Substitutions in an antibody against a Yersinia tail fiber assembly protein

Our target is a tail fiber assembly protein from Yersinia entomophaga, or possibly one domain of it: GKFVKDPQYKIIKANAKKDDLISYALKKMKPLEFAEDLNISLGAVGPTLNDWKSYVIKLYETDTSADEIEWPLKPE

We start from this antibody Fv, with its heavy and light variable domains: VH: EVQLVESGGGLVQPGGSLRLSCAASGFNLSKYYMHWVRQAPGKGLEWVAYILESQGLKSYADSVKGRFTISADTSKNTAYLQMNSLRAEDTAVYYCARQPQNGTPDSNFDYWGQGTLVTVSS VL: DIQMTQSPSSLSASVGDRVTITCRASQSIGDELAWYQQKPGKAPKLLIYSASTLYSGVPSRFSGSRSGTDFTLTISSLQPEDFATYYCQQSMYVPITFGQGTKVEIK

Predicted structure:
Amino acid sequence: GKFVKDPQYKIIKANAKKDDLISYALKKMKPLEFAEDLNISLGAVGPTLNDWKSYVIKLYETDTSADEIEWPLKPE
Amino acid sequence: EVQLVESGGGLVQPGGSLRLSCAASGFNLSKYYMHWVRQAPGKGLEWVAYILESQGLKSYADSVKGRFTISADTSKNTAYLQMNSLRAEDTAVYYCARQPQNGTPDSNFDYWGQGTLVTVSS
Amino acid sequence: DIQMTQSPSSLSASVGDRVTITCRASQSIGDELAWYQQKPGKAPKLLIYSASTLYSGVPSRFSGSRSGTDFTLTISSLQPEDFATYYCQQSMYVPITFGQGTKVEIK
């Protein structure tokens, strides 16, 4: 990779973004988890619990120290 | 409410020194990237330096490295830019701006001060 | 260092016109691009961050988009208060760099 001035600036910001995206995803998952636990059918169309789980795992595996960071796409 | 107020600008001869202050209110300065950005008369914006006090990090533009020192006093919630060996090309309005550390929706330089003018002239 | 090439340098437009300003990064910066508005004698104001996200309180006539390393600020219907200079800014790498600015004048 190319020399990067002050690589800590980029890495710290990337890690913060990763943490925020994971936190967002977990918040989206919580109602879906409660509905599943209580056997309640939610009528809304949107990403499934498994879609969010997959996204969180992809985020966890994202290398934020890479020269070009490959961010997983947010479920829709 | 979030507010940033710069002070310490003025007229100084080449080779002189000035210390700029950026007094912050409405947030804990140590948890944000605090930036200095300057704008020479009639010119665009030029980034100068940042400090992330909570992480002990600083960085400088090449044009000021070795001459300027950024610092913060968390007890006064104030950032500083010590400018030494000033040159004519340092003449500019100096703004301070904050940037959130984490990737919240308020990412980038969401609040700026009104600026303080530094004139380096014989 | 990342060079931000902004165009045009200036433009004149009538109230109600659709205005487009572009900014090109010399290297990939992902979505780490912001747009600022600056009026004479004032500090810059954040309009758009993360390439396309509208900052709180900014009118919905402002929008941003990205195609690779090309970024666009669009004003869908220009208003008299939009007379200002606009800057793009990358924040992926140090040194933080800005485009040279686009002055928008109302006819």

The site is a helical stretch from target Gln8 to Tyr24, together with loop residues Lys5, Asp6, Asp67, Glu68 and Lys74. Antibody residues are labelled heavy or light and numbered sequentially along each chain, and all others belong to the target. Every structure and binding effect here is computed, and none is measured. Each mutant is compared with the parent sequence, the best design so far.

We begin with leucine in place of heavy Gly103 and arginine in place of light Ser28. Predicted affinity is about unchanged, so we keep the parent sequence. Position 103 reaches Asp20 through its backbone, which leucine does just as glycine did. Arginine turns a hydrogen bond with Glu68 into a salt bridge, without evident profit.

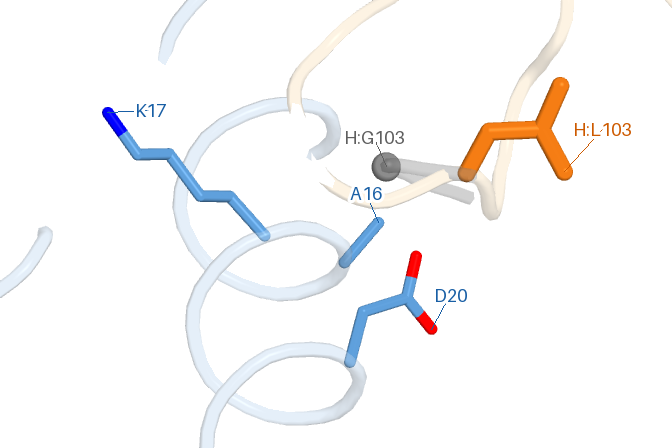
Leucine in place of heavy Gly103 near target Ala16, Lys17 and Asp20, with the old side chain gray, the new one orange and the target's residues blue. Throughout, dashed lines are the polar contacts of just the one model drawn; only those that persist from model to model count as bonds in the text.

Next come valine in place of heavy Gln101 and isoleucine in place of light Val94. Computed affinity rises, and this becomes the parent sequence. Valine only grazes the helix, while isoleucine lies against Asp6 and Tyr9 as its predecessor did. Heavy Tyr33 gains a hydrogen bond to the Tyr9 backbone, and heavy Asn102 settles against Ala16. The fit may be snugger, but we can't credit either substitution alone.

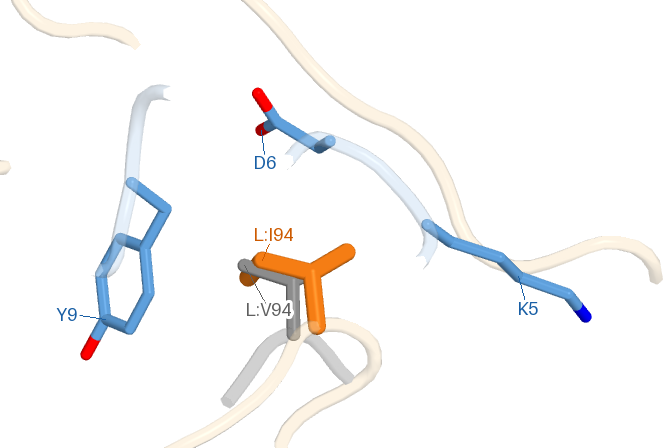
Isoleucine in place of light Val94, with target Lys5, Asp6 and Tyr9.

Now take glutamine in place of heavy Asp106 and aspartate in place of light Met92. The predicted effect is favorable, and we carry both forward. Heavy Asp106 had no lasting contact, whereas glutamine hydrogen-bonds to the Lys13 backbone and rests on Lys17. The new aspartate keeps methionine's contact with Lys10 and adds a salt bridge. Both plausibly suit this lysine-rich face.

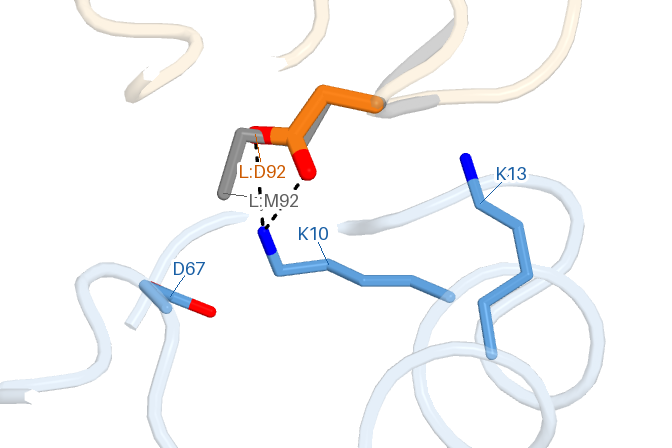
Aspartate in place of light Met92, with target Lys10, Lys13 and Asp67.

Asparagine in place of heavy Tyr50, with arginine in place of light Ser28, is predicted to weaken binding greatly. Tyrosine hydrogen-bonded to Asp6 and lay against both Asp6 and Tyr9, while the shorter asparagine hardly reaches Tyr9. Arginine again pairs with Glu68. Since it was tolerated earlier, the missing tyrosine is the likelier cause.

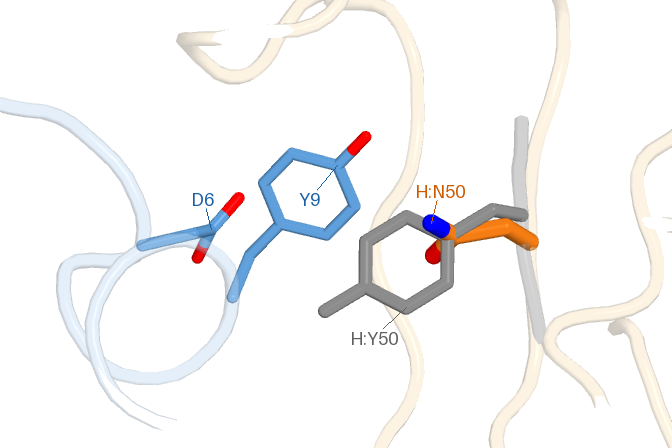
Asparagine in place of heavy Tyr50, with target Asp6 and Tyr9.

With asparagine in place of light Ser91 and arginine in place of light Pro95, modelled binding is much reduced. Serine hydrogen-bonded to Lys13, and proline just brushed Lys5. The mutant has no reliable bound structure, so contacts can't explain the loss, though replacing a proline could reshape this loop.

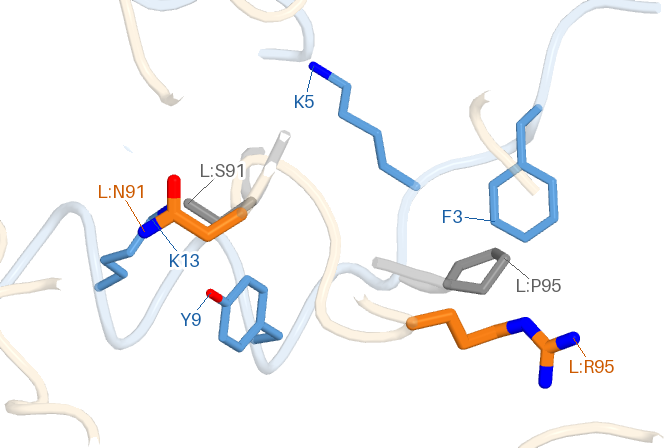
Asparagine in place of light Ser91 and arginine in place of light Pro95, with target Lys5, Tyr9 and Lys13.

With valine in place of heavy His35 and lysine in place of heavy Asn102, the antibody is expected to bind worse. Histidine's faint contact with Tyr9 disappears, and lysine leans on Ala16, which asparagine only skimmed. Heavy Ser59 also loses its hydrogen bond to Asp6. Extra positive charge may be unwelcome near the target's lysines, but the pair isn't separated.

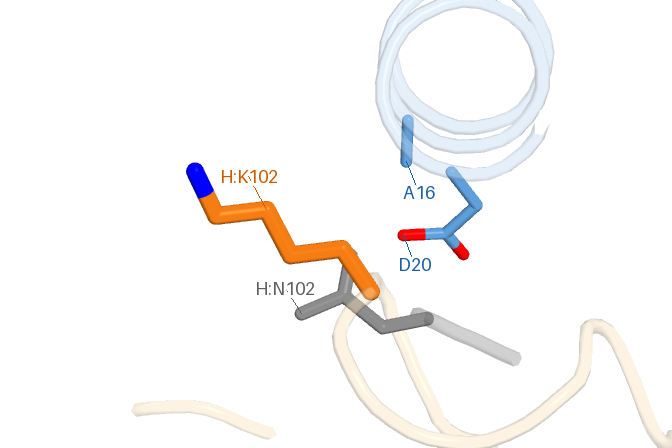
Lysine in place of heavy Asn102, with target Ala16 and Asp20.

Predicted affinity with lysine in place of heavy Tyr33 and serine in place of heavy Tyr50 is far lower. Both rings lay against Tyr9, with Tyr33 also touching Lys13 and Tyr50 bonding to Asp6. No dependable complex emerges, presumably because so much aromatic surface is gone.

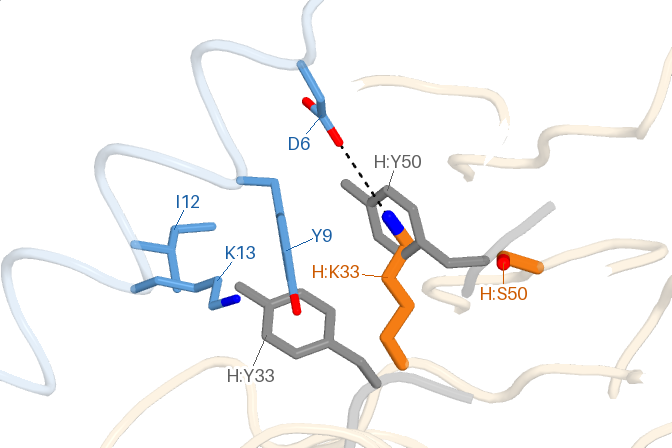
Lysine in place of heavy Tyr33 and serine in place of heavy Tyr50, with target Asp6, Tyr9, Ile12 and Lys13.

With glycine in place of heavy Asn102 and serine in place of heavy Gly103, computed affinity stays about level, and the parent sequence stands. Position 102 still only skims the helix. Position 103 gives up its backbone bond to Asp20 and rests on Lys17 instead, so this part of the loop seems adaptable.

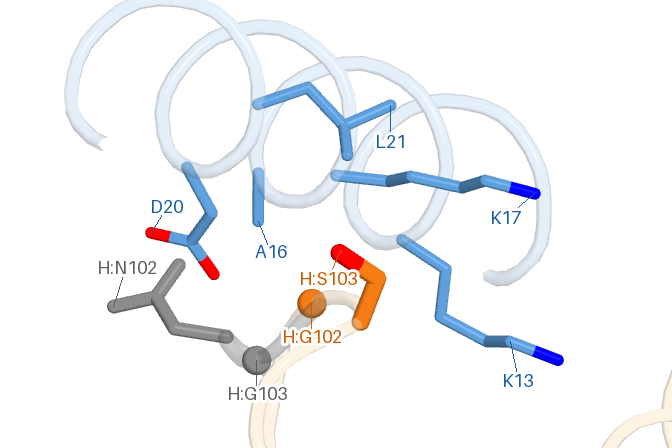
Glycine in place of heavy Asn102 and serine in place of heavy Gly103, with the old antibody laid onto the new pose near target Ala16, Lys17 and Asp20.

Now consider glycine in place of heavy Ser59 and lysine in place of light Ile94. The predicted effect is strongly unfavorable. Serine hydrogen-bonded to Asp6, and isoleucine covered Asp6 and Tyr9. The mutant can't be placed with confidence, so we can only suspect that a long, charged side chain fits poorly where isoleucine sat.

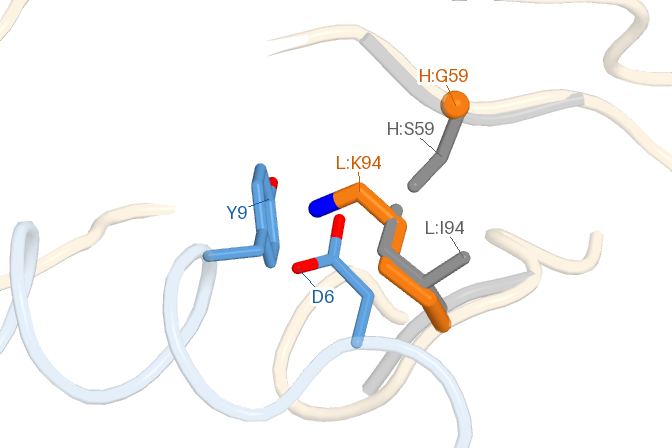
Glycine in place of heavy Ser59 and lysine in place of light Ile94, with the mutant laid onto the earlier pose near target Asp6 and Tyr9.

Phenylalanine in place of heavy Tyr33, with isoleucine in place of heavy Thr104, is predicted to strengthen binding, and this becomes the parent sequence. Phenylalanine gives up the hydrogen bond to the Tyr9 backbone but keeps Tyr9 and Lys13 and adds Ile12. Isoleucine sits against Asp20, Leu21 and Tyr24, where threonine made only glancing contact. Heavy Asn102 also gains a hydrogen bond to Asp20. Broader nonpolar contact is a reasonable explanation.

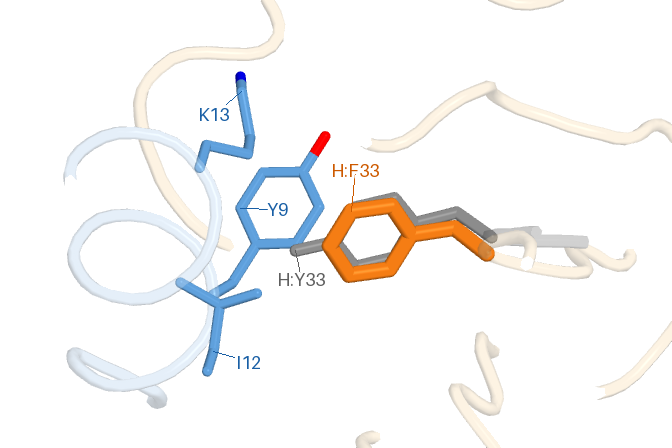
Phenylalanine in place of heavy Tyr33, with target Tyr9, Ile12 and Lys13.

With aspartate in place of light Ser91 and asparagine in place of light Asp92, modelled binding is reduced. Serine offered Lys13 a backbone hydrogen bond, while aspartate forms a salt bridge there and bonds to Tyr9. But position 92 loses its salt bridge to Lys10, and heavy Phe33 slips off Lys13. Moving the charge along the loop apparently costs more than it returns.

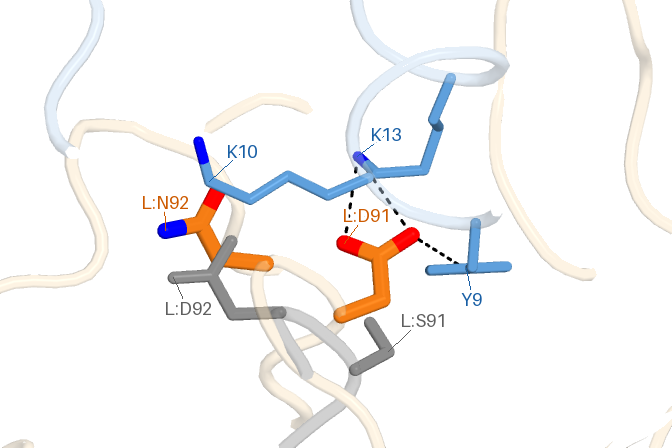
Aspartate in place of light Ser91 and asparagine in place of light Asp92, with target Tyr9, Lys10 and Lys13.

With valine in place of heavy Ile104 and threonine in place of light Ser91, the antibody is expected to bind worse. Valine keeps Asp20 and Leu21 but falls short of Tyr24. Threonine retains the backbone bond to Lys13 and adds another, although heavy Gln106 stops resting on that lysine. The shorter reach at 104 may matter, but so may the extra bulk at 91.

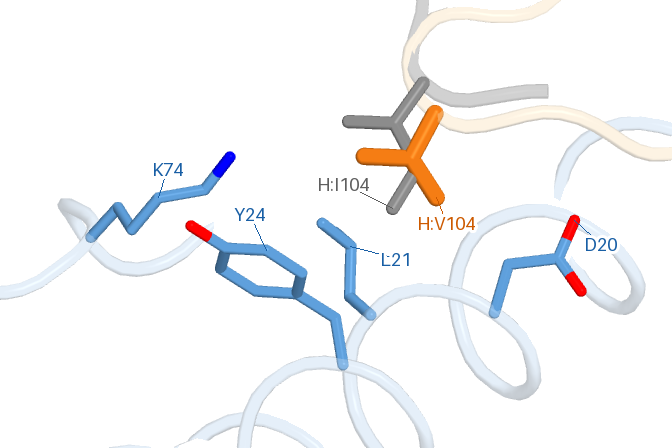
Valine in place of heavy Ile104, with target Asp20, Leu21 and Tyr24.

Predicted affinity with arginine in place of heavy Lys58 and tryptophan in place of light Tyr93 is about the same, so neither is kept. Arginine, like lysine, scarcely meets Asp6. Tryptophan extends tyrosine's contact with Lys10 to Lys5 and Asp67, but heavy Asp62 loses its salt bridge to Lys5. Gains and losses may cancel.

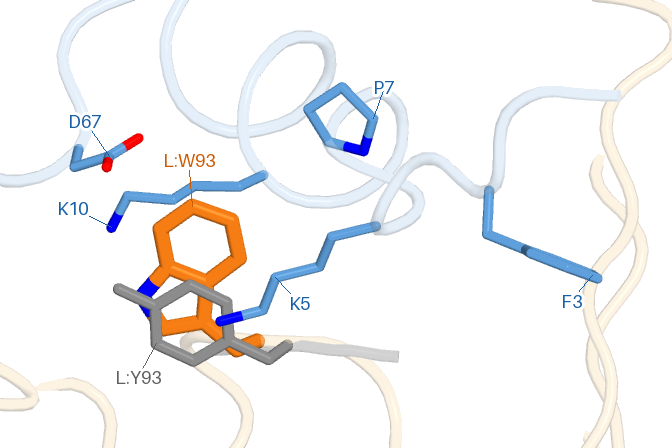
Tryptophan in place of light Tyr93, with target Lys5, Lys10 and Asp67.

With methionine in place of light Ser28 and tyrosine in place of light Ile94, computed affinity sinks far below that of the parent sequence. Neither new residue holds the target. Serine had little contact to lose, but isoleucine lay against Asp6 and Tyr9, and heavy Tyr50 and Ser59 now stop resting on Asp6 too. The ring is probably too large for this spot.

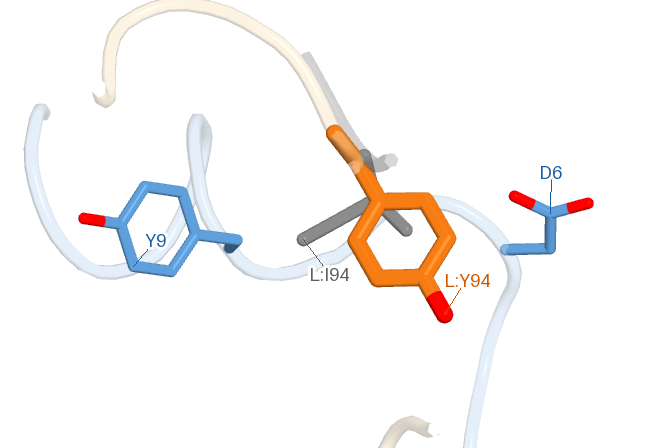
Tyrosine in place of light Ile94, with target Asp6 and Tyr9.

Now take phenylalanine in place of heavy Tyr50 and lysine in place of light Ser91. The predicted effect is unfavorable. Phenylalanine stays on Tyr9 but, lacking the hydroxyl, loses Asp6. Lysine keeps the backbone bond to Lys13 while bringing a like charge close to it. Either could account for the decline.

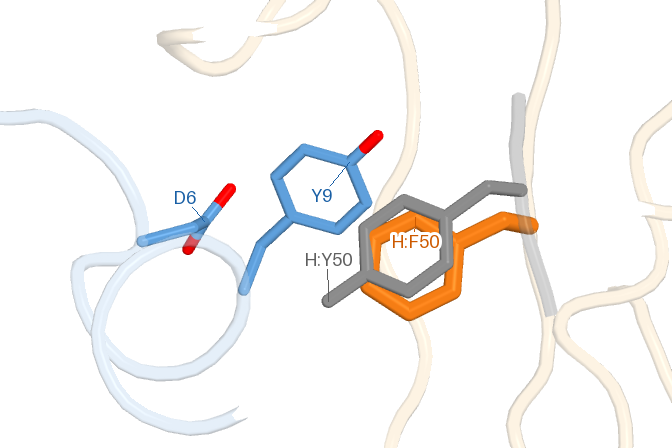
Phenylalanine in place of heavy Tyr50, with target Asp6 and Tyr9.

The best design overall carries heavy Phe33, Val101, Ile104 and Gln106 with light Asp92 and Ile94. It is predicted to bind far better than the start, with moderate confidence in the modelled interface.

Here is its sequence: VH: EVQLVESGGGLVQPGGSLRLSCAASGFNLSKYFMHWVRQAPGKGLEWVAYILESQGLKSYADSVKGRFTISADTSKNTAYLQMNSLRAEDTAVYYCARQPVNGIPQSNFDYWGQGTLVTVSS VL: DIQMTQSPSSLSASVGDRVTITCRASQSIGDELAWYQQKPGKAPKLLIYSASTLYSGVPSRFSGSRSGTDFTLTISSLQPEDFATYYCQQSDYIPITFGQGTKVEIK

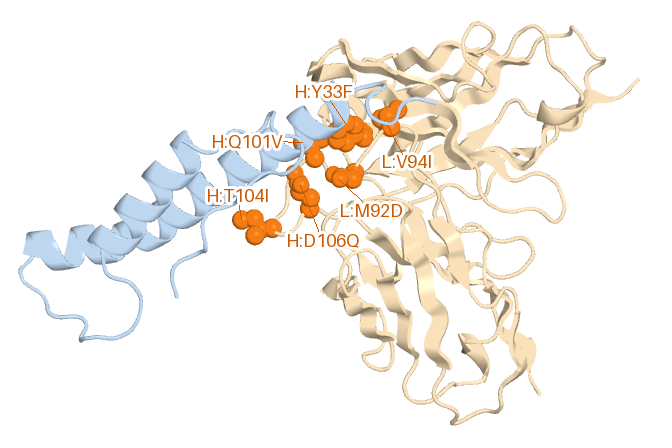
The whole final complex, with the target pale blue, the antibody pale orange and the side chains that differ from the start as orange spheres.

So what does this target want? Bearing in mind that substitutions came in pairs, the predictions favor a close fit around Tyr9 and Asp6: an aromatic ring at heavy 33, tyrosine with its hydroxyl at heavy 50, and a branched aliphatic residue at light 94. Heavy Gln99 and light Ile96 also meet Tyr9, though neither was varied. Farther along the helix, they favor isoleucine at heavy 104, long enough to reach Tyr24.

For the lysines, the predictions favor acidic or polar partners, with light Asp92 at Lys10, light Glu32 at Lys13, and heavy Gln106 along Lys13 and Lys17. Light 91 is best left as serine, since every mutant that replaced it fared worse. They argue against stripping the rings from around Tyr9, putting bulk or charge at light 94, and adding positive charge beside Lys13. Extra contacts at the rim, from light 28 or 93, bring no clear predicted gain.